A minibinder against a Leptospira DNA-binding helix-turn-helix protein

The starting design was a 63-residue minibinder that laid two helices against a DNA-binding helix-turn-helix protein from Leptospira. All structures were predictions, and every effect on binding was computed from them rather than measured.

Target sequence: MSESDKKKLLLAKRFSEFFKAVGKTQEEFANRIGVSRSNISSWMNAVHGISGTALKAMEHEFDLNIRWYLTGSGEKFLDKNEGSNWSELEAEWEFSNRIHHNPKLKKLIEILFEVEEVDYSVIEELLRRFQKRKS

Starting binder: MSISSEDKLKKIEYYLEEIKEIYEVVADMIDDSDDPEDREIYIKMGFIDIMELLKDIIKILES

In silico complex, binder last:
């Protein structure tokens, strides 16, 4: 049994534990997250992996703790009072992603890495002249 | 609150093992997926959790 196969079985086991802890029927659970009842059975038996969109839906609808799902550590359910750090990290991710999907912007940023810090204020002043006006 | 260097080291080792587990699981999920949207979601999930753990390690080093 490969290490990948062992991890898939472990994830299916954790999904089954989470599903039981939520305490809904397969049909009700599936309807809440926008999947079929057969998907639930398939995930419990490690026939197919759980899609990323389904994992996000479980986090949203049932407070699935993704770190617990991935590692087995901690609580199965998120504490709704602890959420603010995710928005900051998510913003950092989106910032990086915008750069990677814009080759001209990425090239400009790479050039800026070679600029001396003493010159940053001059460059910032120039760039501000090209910013869009606010209406 | 005072925490010993040995206790700091134990916490850091625990967080590093969590980071390793997240990386390995997410890498497998990415390798098994043909859907670009799901792969991006898996990468983001791994990135957010790993960055949170790194921030926890930095807090320990600064305490």
């Amino acid at each position: 049994m490969s290490e990948s196969d062992k991890k898939k079985l472990l994830l299916a086991k954790r999904f089954s534990e989470f599903f039981k802890a939520v305490g809904k029927t397969q049909e009700e659970f599936a309807n809440r997250i926008g999947v079929s009842r057969s998907n639930i059975s398939s995930w419990m038996n490690a026939v197919h992996g759980i899609s990323g969109t389904a994992l996000k839906a479980m986090e949203h609808e049932f407070d699935l703790n993704i770190r617990w799902y991935l590692t087995g550590s901690g609580e199965k359910f998120l504490d709704k009072n602890e959420g603010s750090n995710w928005s900051e990290l998510e913003a950092e991710w989106e910032f990086s992603n915008r750069i990677h999907h814009n080759p001209k912007l990425k090239k400009l940023i790479e050039i800026l890495f070679e600029v001396e810090e003493v010159d940053y204020s001059v460059i910032e002043e120039l760039l501000r002249r090209f910013q869009k006006r606010k209406s | 609150m005072s925490i010993s260097s040995e206790d700091k080291l134990k916490k850091i080792e625990y967080y590093l093992e969590e980071i390793k587990e997240i990386y390995e699981v997410v890498a497998d999920m990415i390798d098994d997926s043909d859907d670009p949207e799901d792969r991006e979601i898996y990468i983001k999930m791994g990135f957010i959790d790993i960055m949170e753990l790194l921030k926890d390690i930095i807090k320990i080093l600064e305490s």

On binder helix 1, Glu21, Glu24 and Asp32 formed salt bridges with target Lys7 or Lys8, while Ile22, Val25 and Val26 covered target Thr71, Leu11 and Leu70. On helix 2, Asp38 and Tyr42 hydrogen-bonded to the target backbone between Ile50 and Thr53, and Met45 rested against target Leu55 and Ile66. Binder Lys44, Phe47 and Ile48 met the target helix bearing Trp86 and Trp93. Each round mutated the baseline, meaning the best design up to that point.

1. The pair p.Asp28Asn/p.Asp32Asn was predicted to be harmless but no help, and was not kept. On helix 1, Asp28 had leaned on target Ser4 and Asp32 had paired with target Lys8. Both asparagines hydrogen-bonded to that serine, and Asn32 also to the lysine, so neutral hydrogen bonds may have made up for the lost salt bridge.

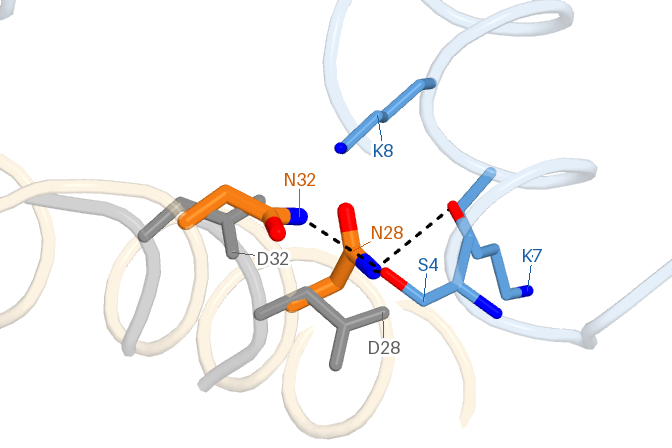
The p.Asp28Asn/p.Asp32Asn sites beside target Ser4, Lys7 and Lys8, with old side chains gray, new ones orange and target residues blue. These views use one predicted model apiece and draw its polar contacts as dashes; the discussion ignores those that don't recur across predictions.

2. With p.Glu18Asp/p.Ile43Val, predicted binding stayed about the same, and the baseline stood. The shorter acid at binder position 18 kept its hydrogen bond to target Ser73 and lost the one to Thr71, though it still touched that residue. Position 43, on helix 2, had little contact with the target either way.

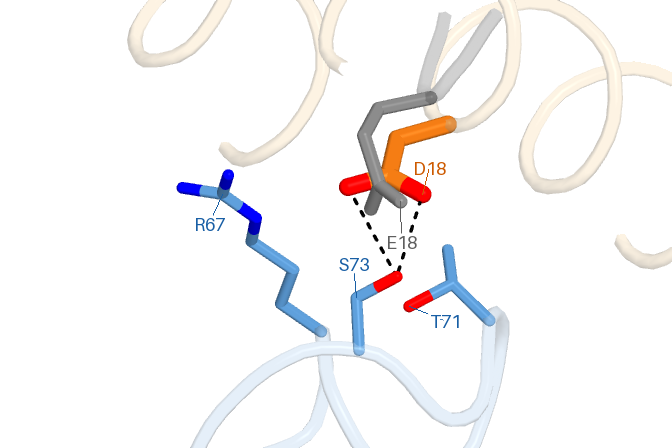
The p.Glu18Asp mutation near target Arg67, Thr71 and Ser73.

3. Introducing p.Glu37Lys/p.Asp38Glu gave a far poorer predicted binder, which was discarded. Binder Glu37 had only grazed target Thr53, whereas Asp38 had hydrogen-bonded to the backbone of target Gly52 and Thr53. Such bonds demand precise geometry, which an extra methylene could have spoiled. The variant could not be placed reliably, however, and the charge reversal may also have contributed.

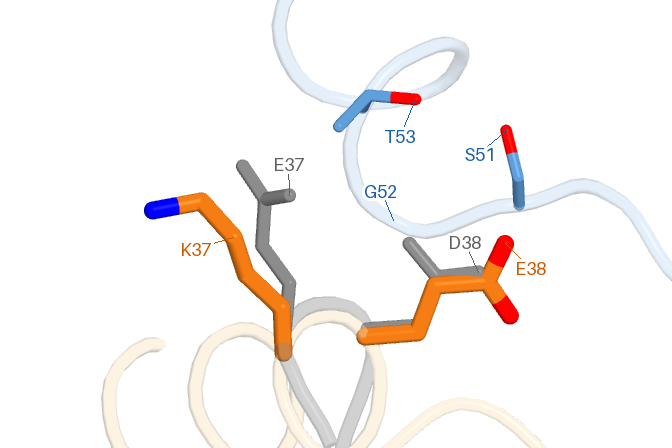
The p.Glu37Lys/p.Asp38Glu mutations with target Ser51, Gly52 and Thr53.

4. The combination p.Val25Trp/p.Met45Tyr was predicted to destabilize the complex severely and was dropped. Binder Val25 had sat against target Leu11, and Met45 against target Leu55 and Ile66. No dependable binding mode emerged, perhaps because a bulky, rigid ring at either position kept the helices from seating.

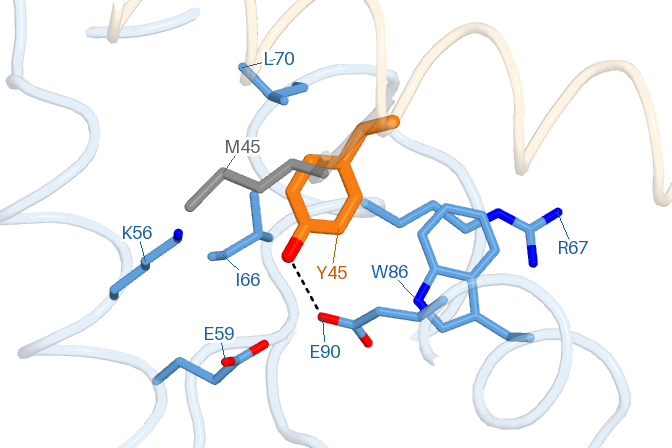
The p.Met45Tyr mutation among target Lys56, Glu59, Ile66, Leu70 and Trp86.

5. The mutations p.Asp28Gln/p.Ile43Val were expected neither to help nor to hurt, and were not retained. Binder Gln28 added a hydrogen bond to target Ser4, which the aspartate had merely touched, while position 43 stayed clear of the target. An exposed hydrogen bond competes with water, which may be why it bought nothing.

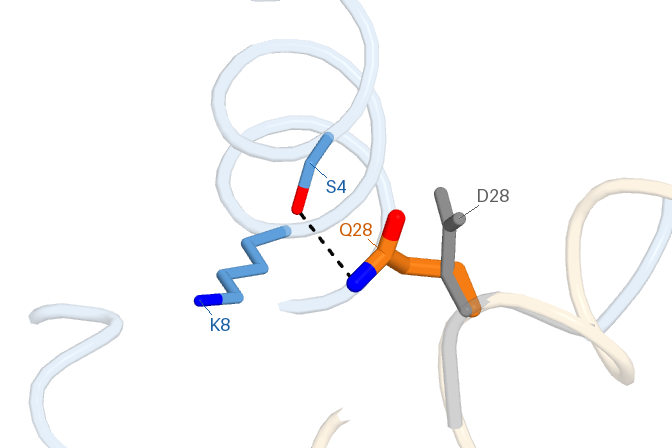
The p.Asp28Gln mutation beside target Ser4 and Lys8.

6. The p.Glu21Pro/p.Asp38Glu variant was predicted to bind much more weakly and was set aside. It had no trustworthy placement. Binder Glu21 had paired with target Lys7 and touched Thr71, and proline, lacking both the charge and a backbone amide hydrogen, could have distorted helix 1. Lengthening binder Asp38 was again a suspect, though again not tested alone.

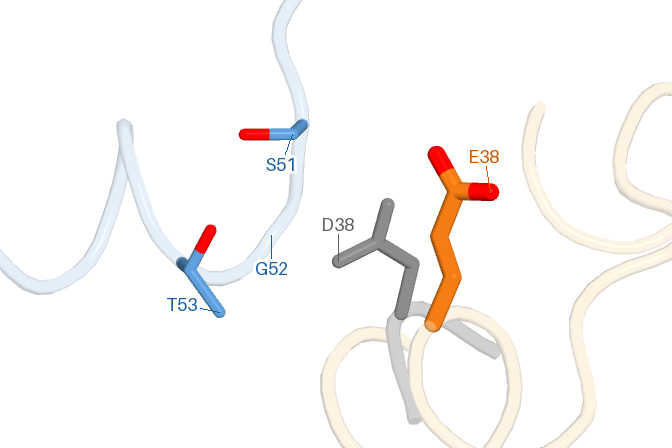
The p.Asp38Glu mutation with target Ser51, Gly52 and Thr53.

7. The pair p.Met45Ile/p.Asp49Asn made a better predicted binder and became the baseline. On helix 2, Ile45 kept methionine's contacts with target Leu55 and Ile66 and added Lys56, while Asn49 only brushed target Arg67, against which the aspartate had rested. Binder Ile22 and Met29 also gained contact with target Leu70. A compact, less flexible hydrophobe may have seated both helices better, but the two mutations were never separated.

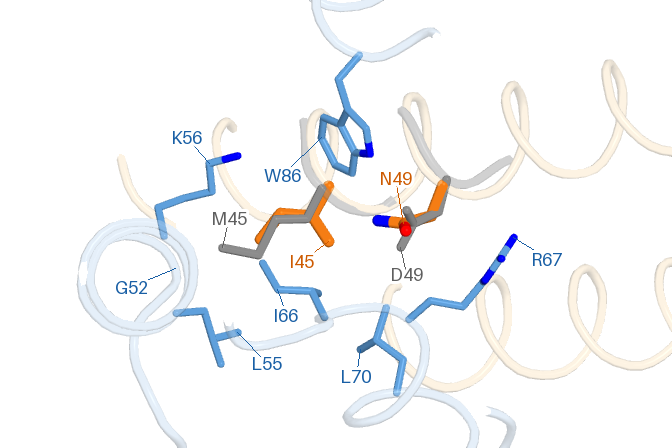
The p.Met45Ile/p.Asp49Asn mutations among target Leu55, Lys56, Ile66, Arg67 and Trp86.

8. Together, p.Ile41Thr/p.Lys59Gln were expected to hurt, so the baseline held. Binder Ile41 had covered target Gly52 and Thr53, but the smaller, more polar threonine reached only the glycine. Binder position 59 made no lasting contact in either form. Lost nonpolar packing was the likelier cause, and new salt bridges from binder Glu52 and Asp56 to target Arg67 did not rescue the design.

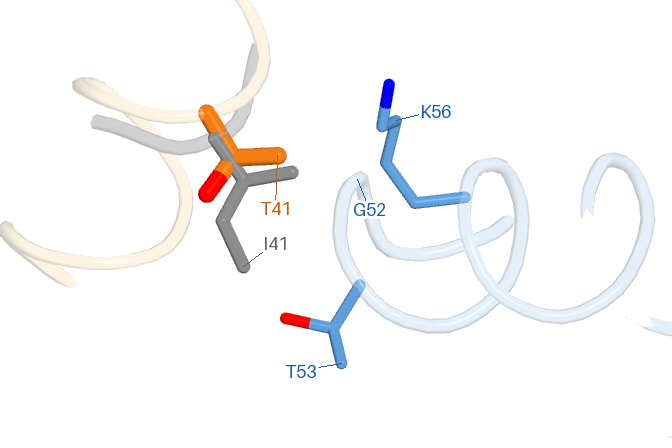
The p.Ile41Thr mutation beside target Gly52, Thr53 and Lys56.

9. Introducing p.Ile43Phe/p.Glu52Val left predicted binding essentially unchanged, and neither mutation was kept. Binder Val52 settled against target Trp86 and Leu89, where glutamate had made little contact, but Phe43 engaged target Trp93 less than isoleucine had in this baseline. The effects may have cancelled, or both may have been small.

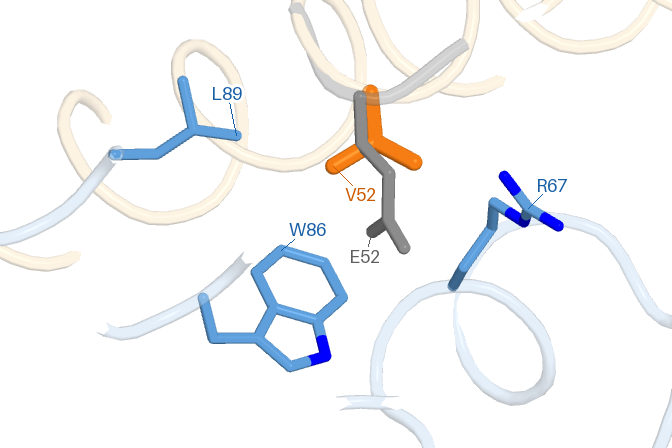
The p.Glu52Val mutation near target Arg67, Trp86 and Leu89.

10. The combination p.Glu21Thr/p.Asp38Ile was predicted to be very harmful and was rejected. The binder's position became uncertain. Threonine could not reproduce the salt bridge from binder Glu21 to target Lys7, and an isoleucine side chain could not accept the hydrogen bond that Asp38 took from the backbone of target Gly52. With a different partner mutation each time, the loss of binder Asp38 looked like the common cause.

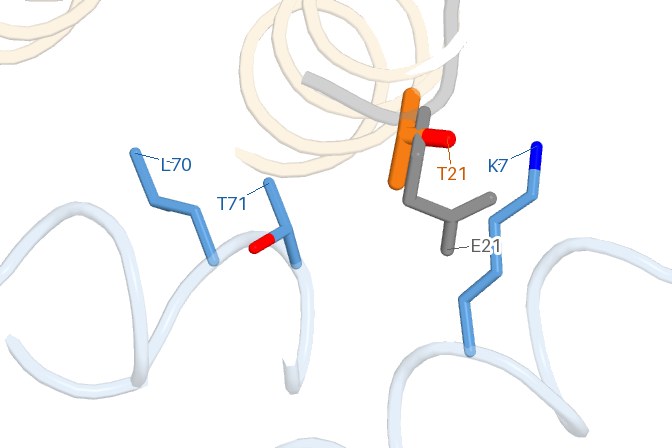
The p.Glu21Thr mutation with target Lys7, Leu70 and Thr71.

11. With p.Val25Ala/p.Lys44Pro, the design was a much poorer predicted binder and went no further. Binder Val25 had contacted target Leu11 and Leu70, while Lys44 had bridged to target Glu90 and Glu94 and lain along Trp93. No reliable complex was obtained. Alanine probably left a gap, and proline would have removed the charge and strained helix 2.

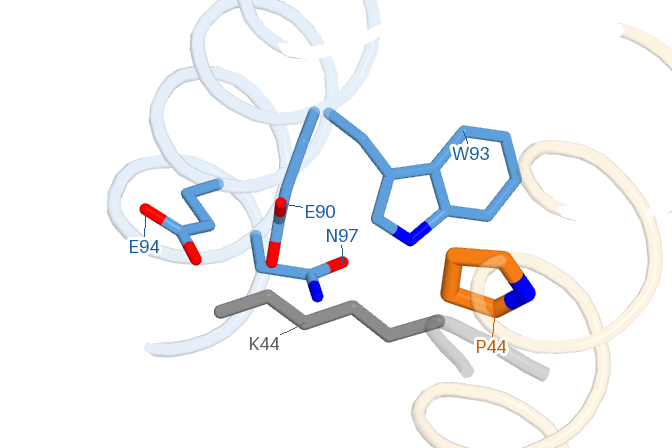
The p.Lys44Pro mutation beside target Glu90, Trp93 and Glu94.

12. The exchange p.Glu24Asp/p.Asp28Glu was predicted to be harmless, with no gain to carry forward. Binder Asp24 preserved the salt bridge to target Lys7, and Glu28 turned a glancing contact with target Ser4 into a hydrogen bond. This polar edge of helix 1 seemed tolerant of side-chain length.

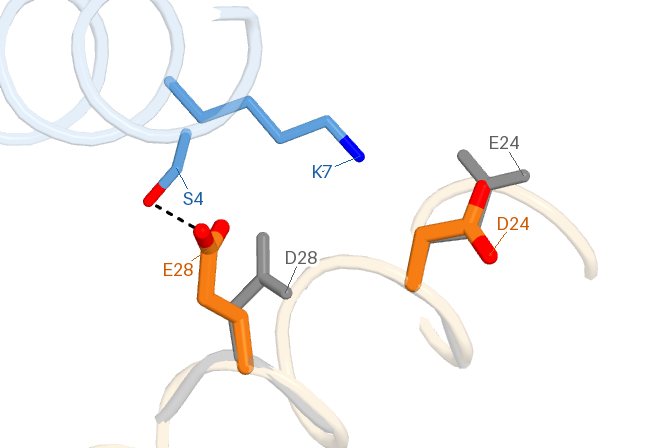
The p.Glu24Asp/p.Asp28Glu mutations near target Ser4 and Lys7.

13. The mutations p.Ile22Asn/p.Lys44Phe were expected to hurt badly and were discarded. Binder Ile22 had nestled against target Arg67, Leu70 and Thr71, where a polar amide would probably be costly to bury. Phenylalanine at binder position 44 could not pair with target Glu90 or Glu94 as lysine had. With no credible placement of the variant, either explanation remained possible.

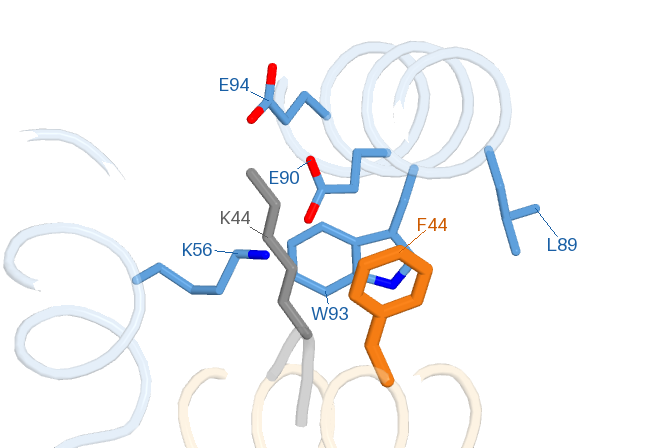
The p.Lys44Phe mutation among target Leu89, Glu90, Trp93 and Glu94.

14. The p.Ile22Val/p.Val25Asp variant was predicted to bind far more weakly and was not kept. The shortened binder Val22 only skimmed target Leu70 and Thr71. Binder Asp25 lost valine's contact with target Leu11 and took over the salt bridge to target Lys7 from binder Glu24. The design thus appeared to have surrendered hydrophobic packing merely to swap one ion pair for another.

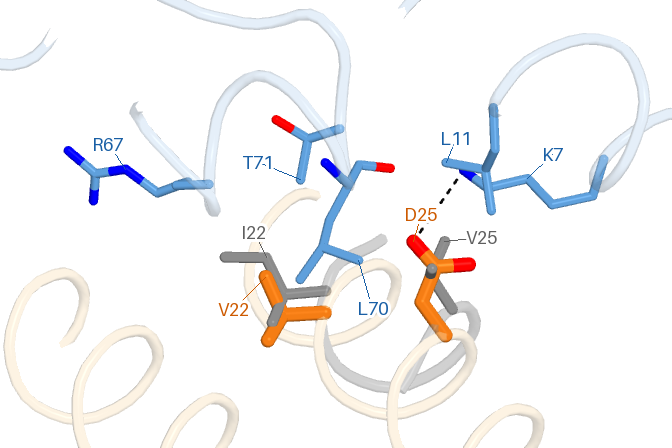
The p.Ile22Val/p.Val25Asp mutations with target Lys7, Leu11, Leu70 and Thr71.

15. Together, p.Glu18Tyr/p.Ile45Lys were predicted to destabilize the complex greatly, leaving the baseline in place. Binder Glu18 had been only loosely engaged, whereas Ile45 had pressed against target Leu55, Lys56 and Ile66. The new arrangement was unresolved, but a positive charge on that nonpolar patch, beside a target lysine, seemed the likelier culprit.

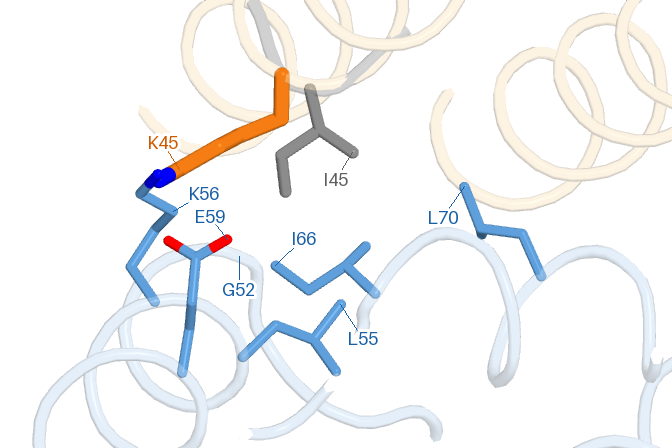
The p.Ile45Lys mutation among target Leu55, Lys56, Glu59 and Ile66.

16. The combination p.Glu18Gln/p.Ile48Lys was predicted to be helpful and was adopted. Binder Gln18 lay against target Thr71 and Ser73, which glutamate had only grazed. Binder Lys48 kept isoleucine's contacts with target Trp86 and Leu89, though not Glu90, and binder Glu40 gained a hydrogen bond to target Trp93. Lysine can lay its methylenes on a ring while leaving its charge in water, which may have suited this acidic target helix, but neither mutation could be credited alone.

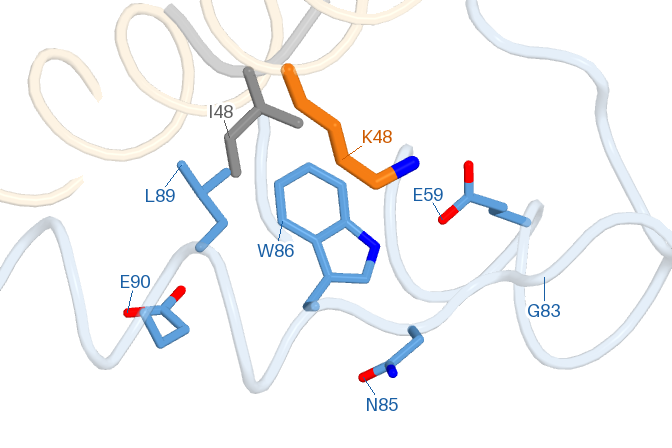
The p.Ile48Lys mutation near target Glu59, Asn85, Trp86, Leu89 and Glu90.

17. With p.Glu21Ile/p.Leu53Ala, the design was predicted to bind more tightly and became the baseline. Binder Ile21 touched target Thr71 just as glutamate had, the salt bridge to target Lys7 being already absent. Binder Ala53 largely withdrew from target Arg67, which gained a hydrogen bond from binder Gln18 and contact with Asn49. Target Lys7 switched from binder Glu24 to Asp28. The mutated residues' own contacts did not explain the gain, although removing leucine may have let the arginine settle differently.

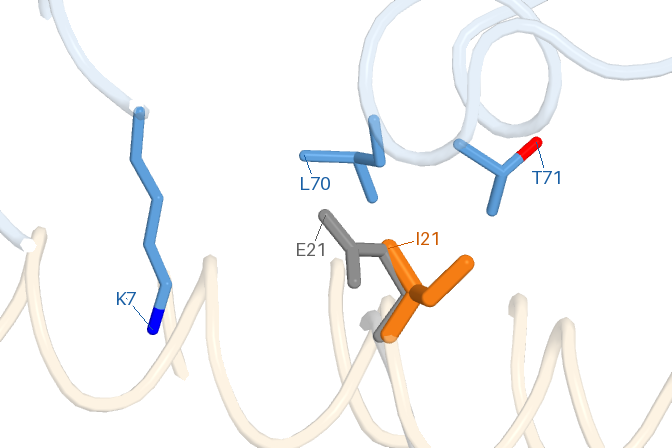
The p.Glu21Ile mutation with target Lys7, Leu70 and Thr71.

18. The pair p.Glu40Lys/p.Glu52Gln made neither a better nor a poorer predicted binder and was left behind. Binder Lys40 lost glutamate's hydrogen bond and packing with target Trp93, while Gln52 met target Trp86 and binder Lys44 regained its salt bridge to target Glu94. The bond to the tryptophan was apparently dispensable, or its loss was offset.

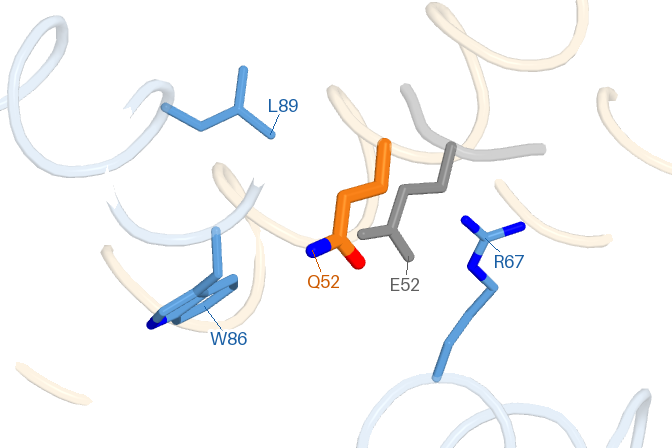
The p.Glu52Gln mutation near target Arg67, Trp86 and Leu89.

19. Introducing p.Glu52Gln/p.Asp56Asn was predicted to be harmful, and the baseline stood. Binder Glu52 had brushed target Arg67 and Asp56 had formed a salt bridge with it, but neither amide held any steady contact. Since p.Glu52Gln had been tolerated in round 18, the lost salt bridge was the more plausible cause.

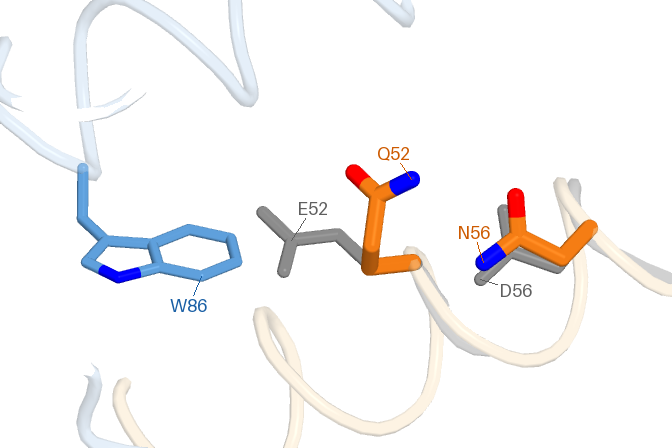
The p.Glu52Gln/p.Asp56Asn mutations with target Trp86.

The best design came from round 17 and carried p.Glu18Gln/p.Glu21Ile/p.Met45Ile/p.Ile48Lys/p.Asp49Asn/p.Leu53Ala. It was a far better predicted binder than the start, with a confidently modelled interface.

Final binder: MSISSEDKLKKIEYYLEQIKIIYEVVADMIDDSDDPEDREIYIKIGFKNIMEALKDIIKILES

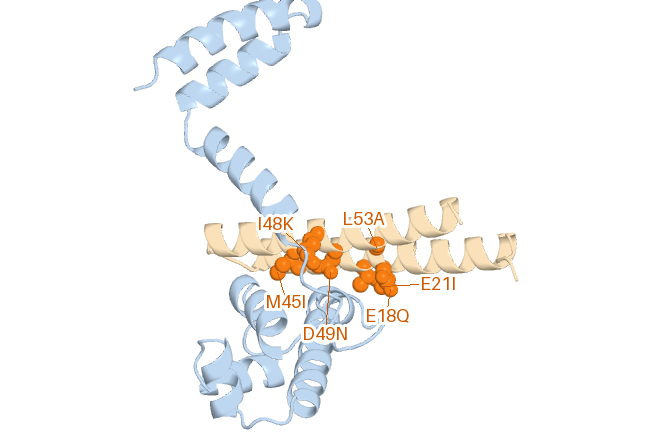
The whole final complex, with the target pale blue, the binder pale orange and side chains that differ from the start as orange spheres.

The predictions favored a center of medium-sized aliphatic side chains: binder Ile22 and Val25 against target Leu11, Leu70 and Thr71, and binder Ile41 and Ile45 along target Gly52 to Lys56. Beside these, they favored keeping binder Asp38 hydrogen-bonded to the target backbone, as was the never-mutated Tyr42. The target's tryptophan-bearing helix appeared to suit lysines, with binder Lys44 meeting target Glu90 and Trp93, and binder Lys48 lying on target Trp86 and Leu89. Around target Arg67, the preferred design placed neutral Gln18 and Asn49, a small Ala53 and an acidic Asp56.

Because mutations came in pairs, these assignments remained inferences. Binder positions 24, 28, 32, 40, 43 and 52 could be varied with little predicted effect, and position 21 did not need its charge. The predictions argued against replacing binder Asp38 or Lys44, putting rings or charges at 25 or 45, making 22, 25 or 41 smaller or more polar, neutralizing Asp56, and placing proline in either helix.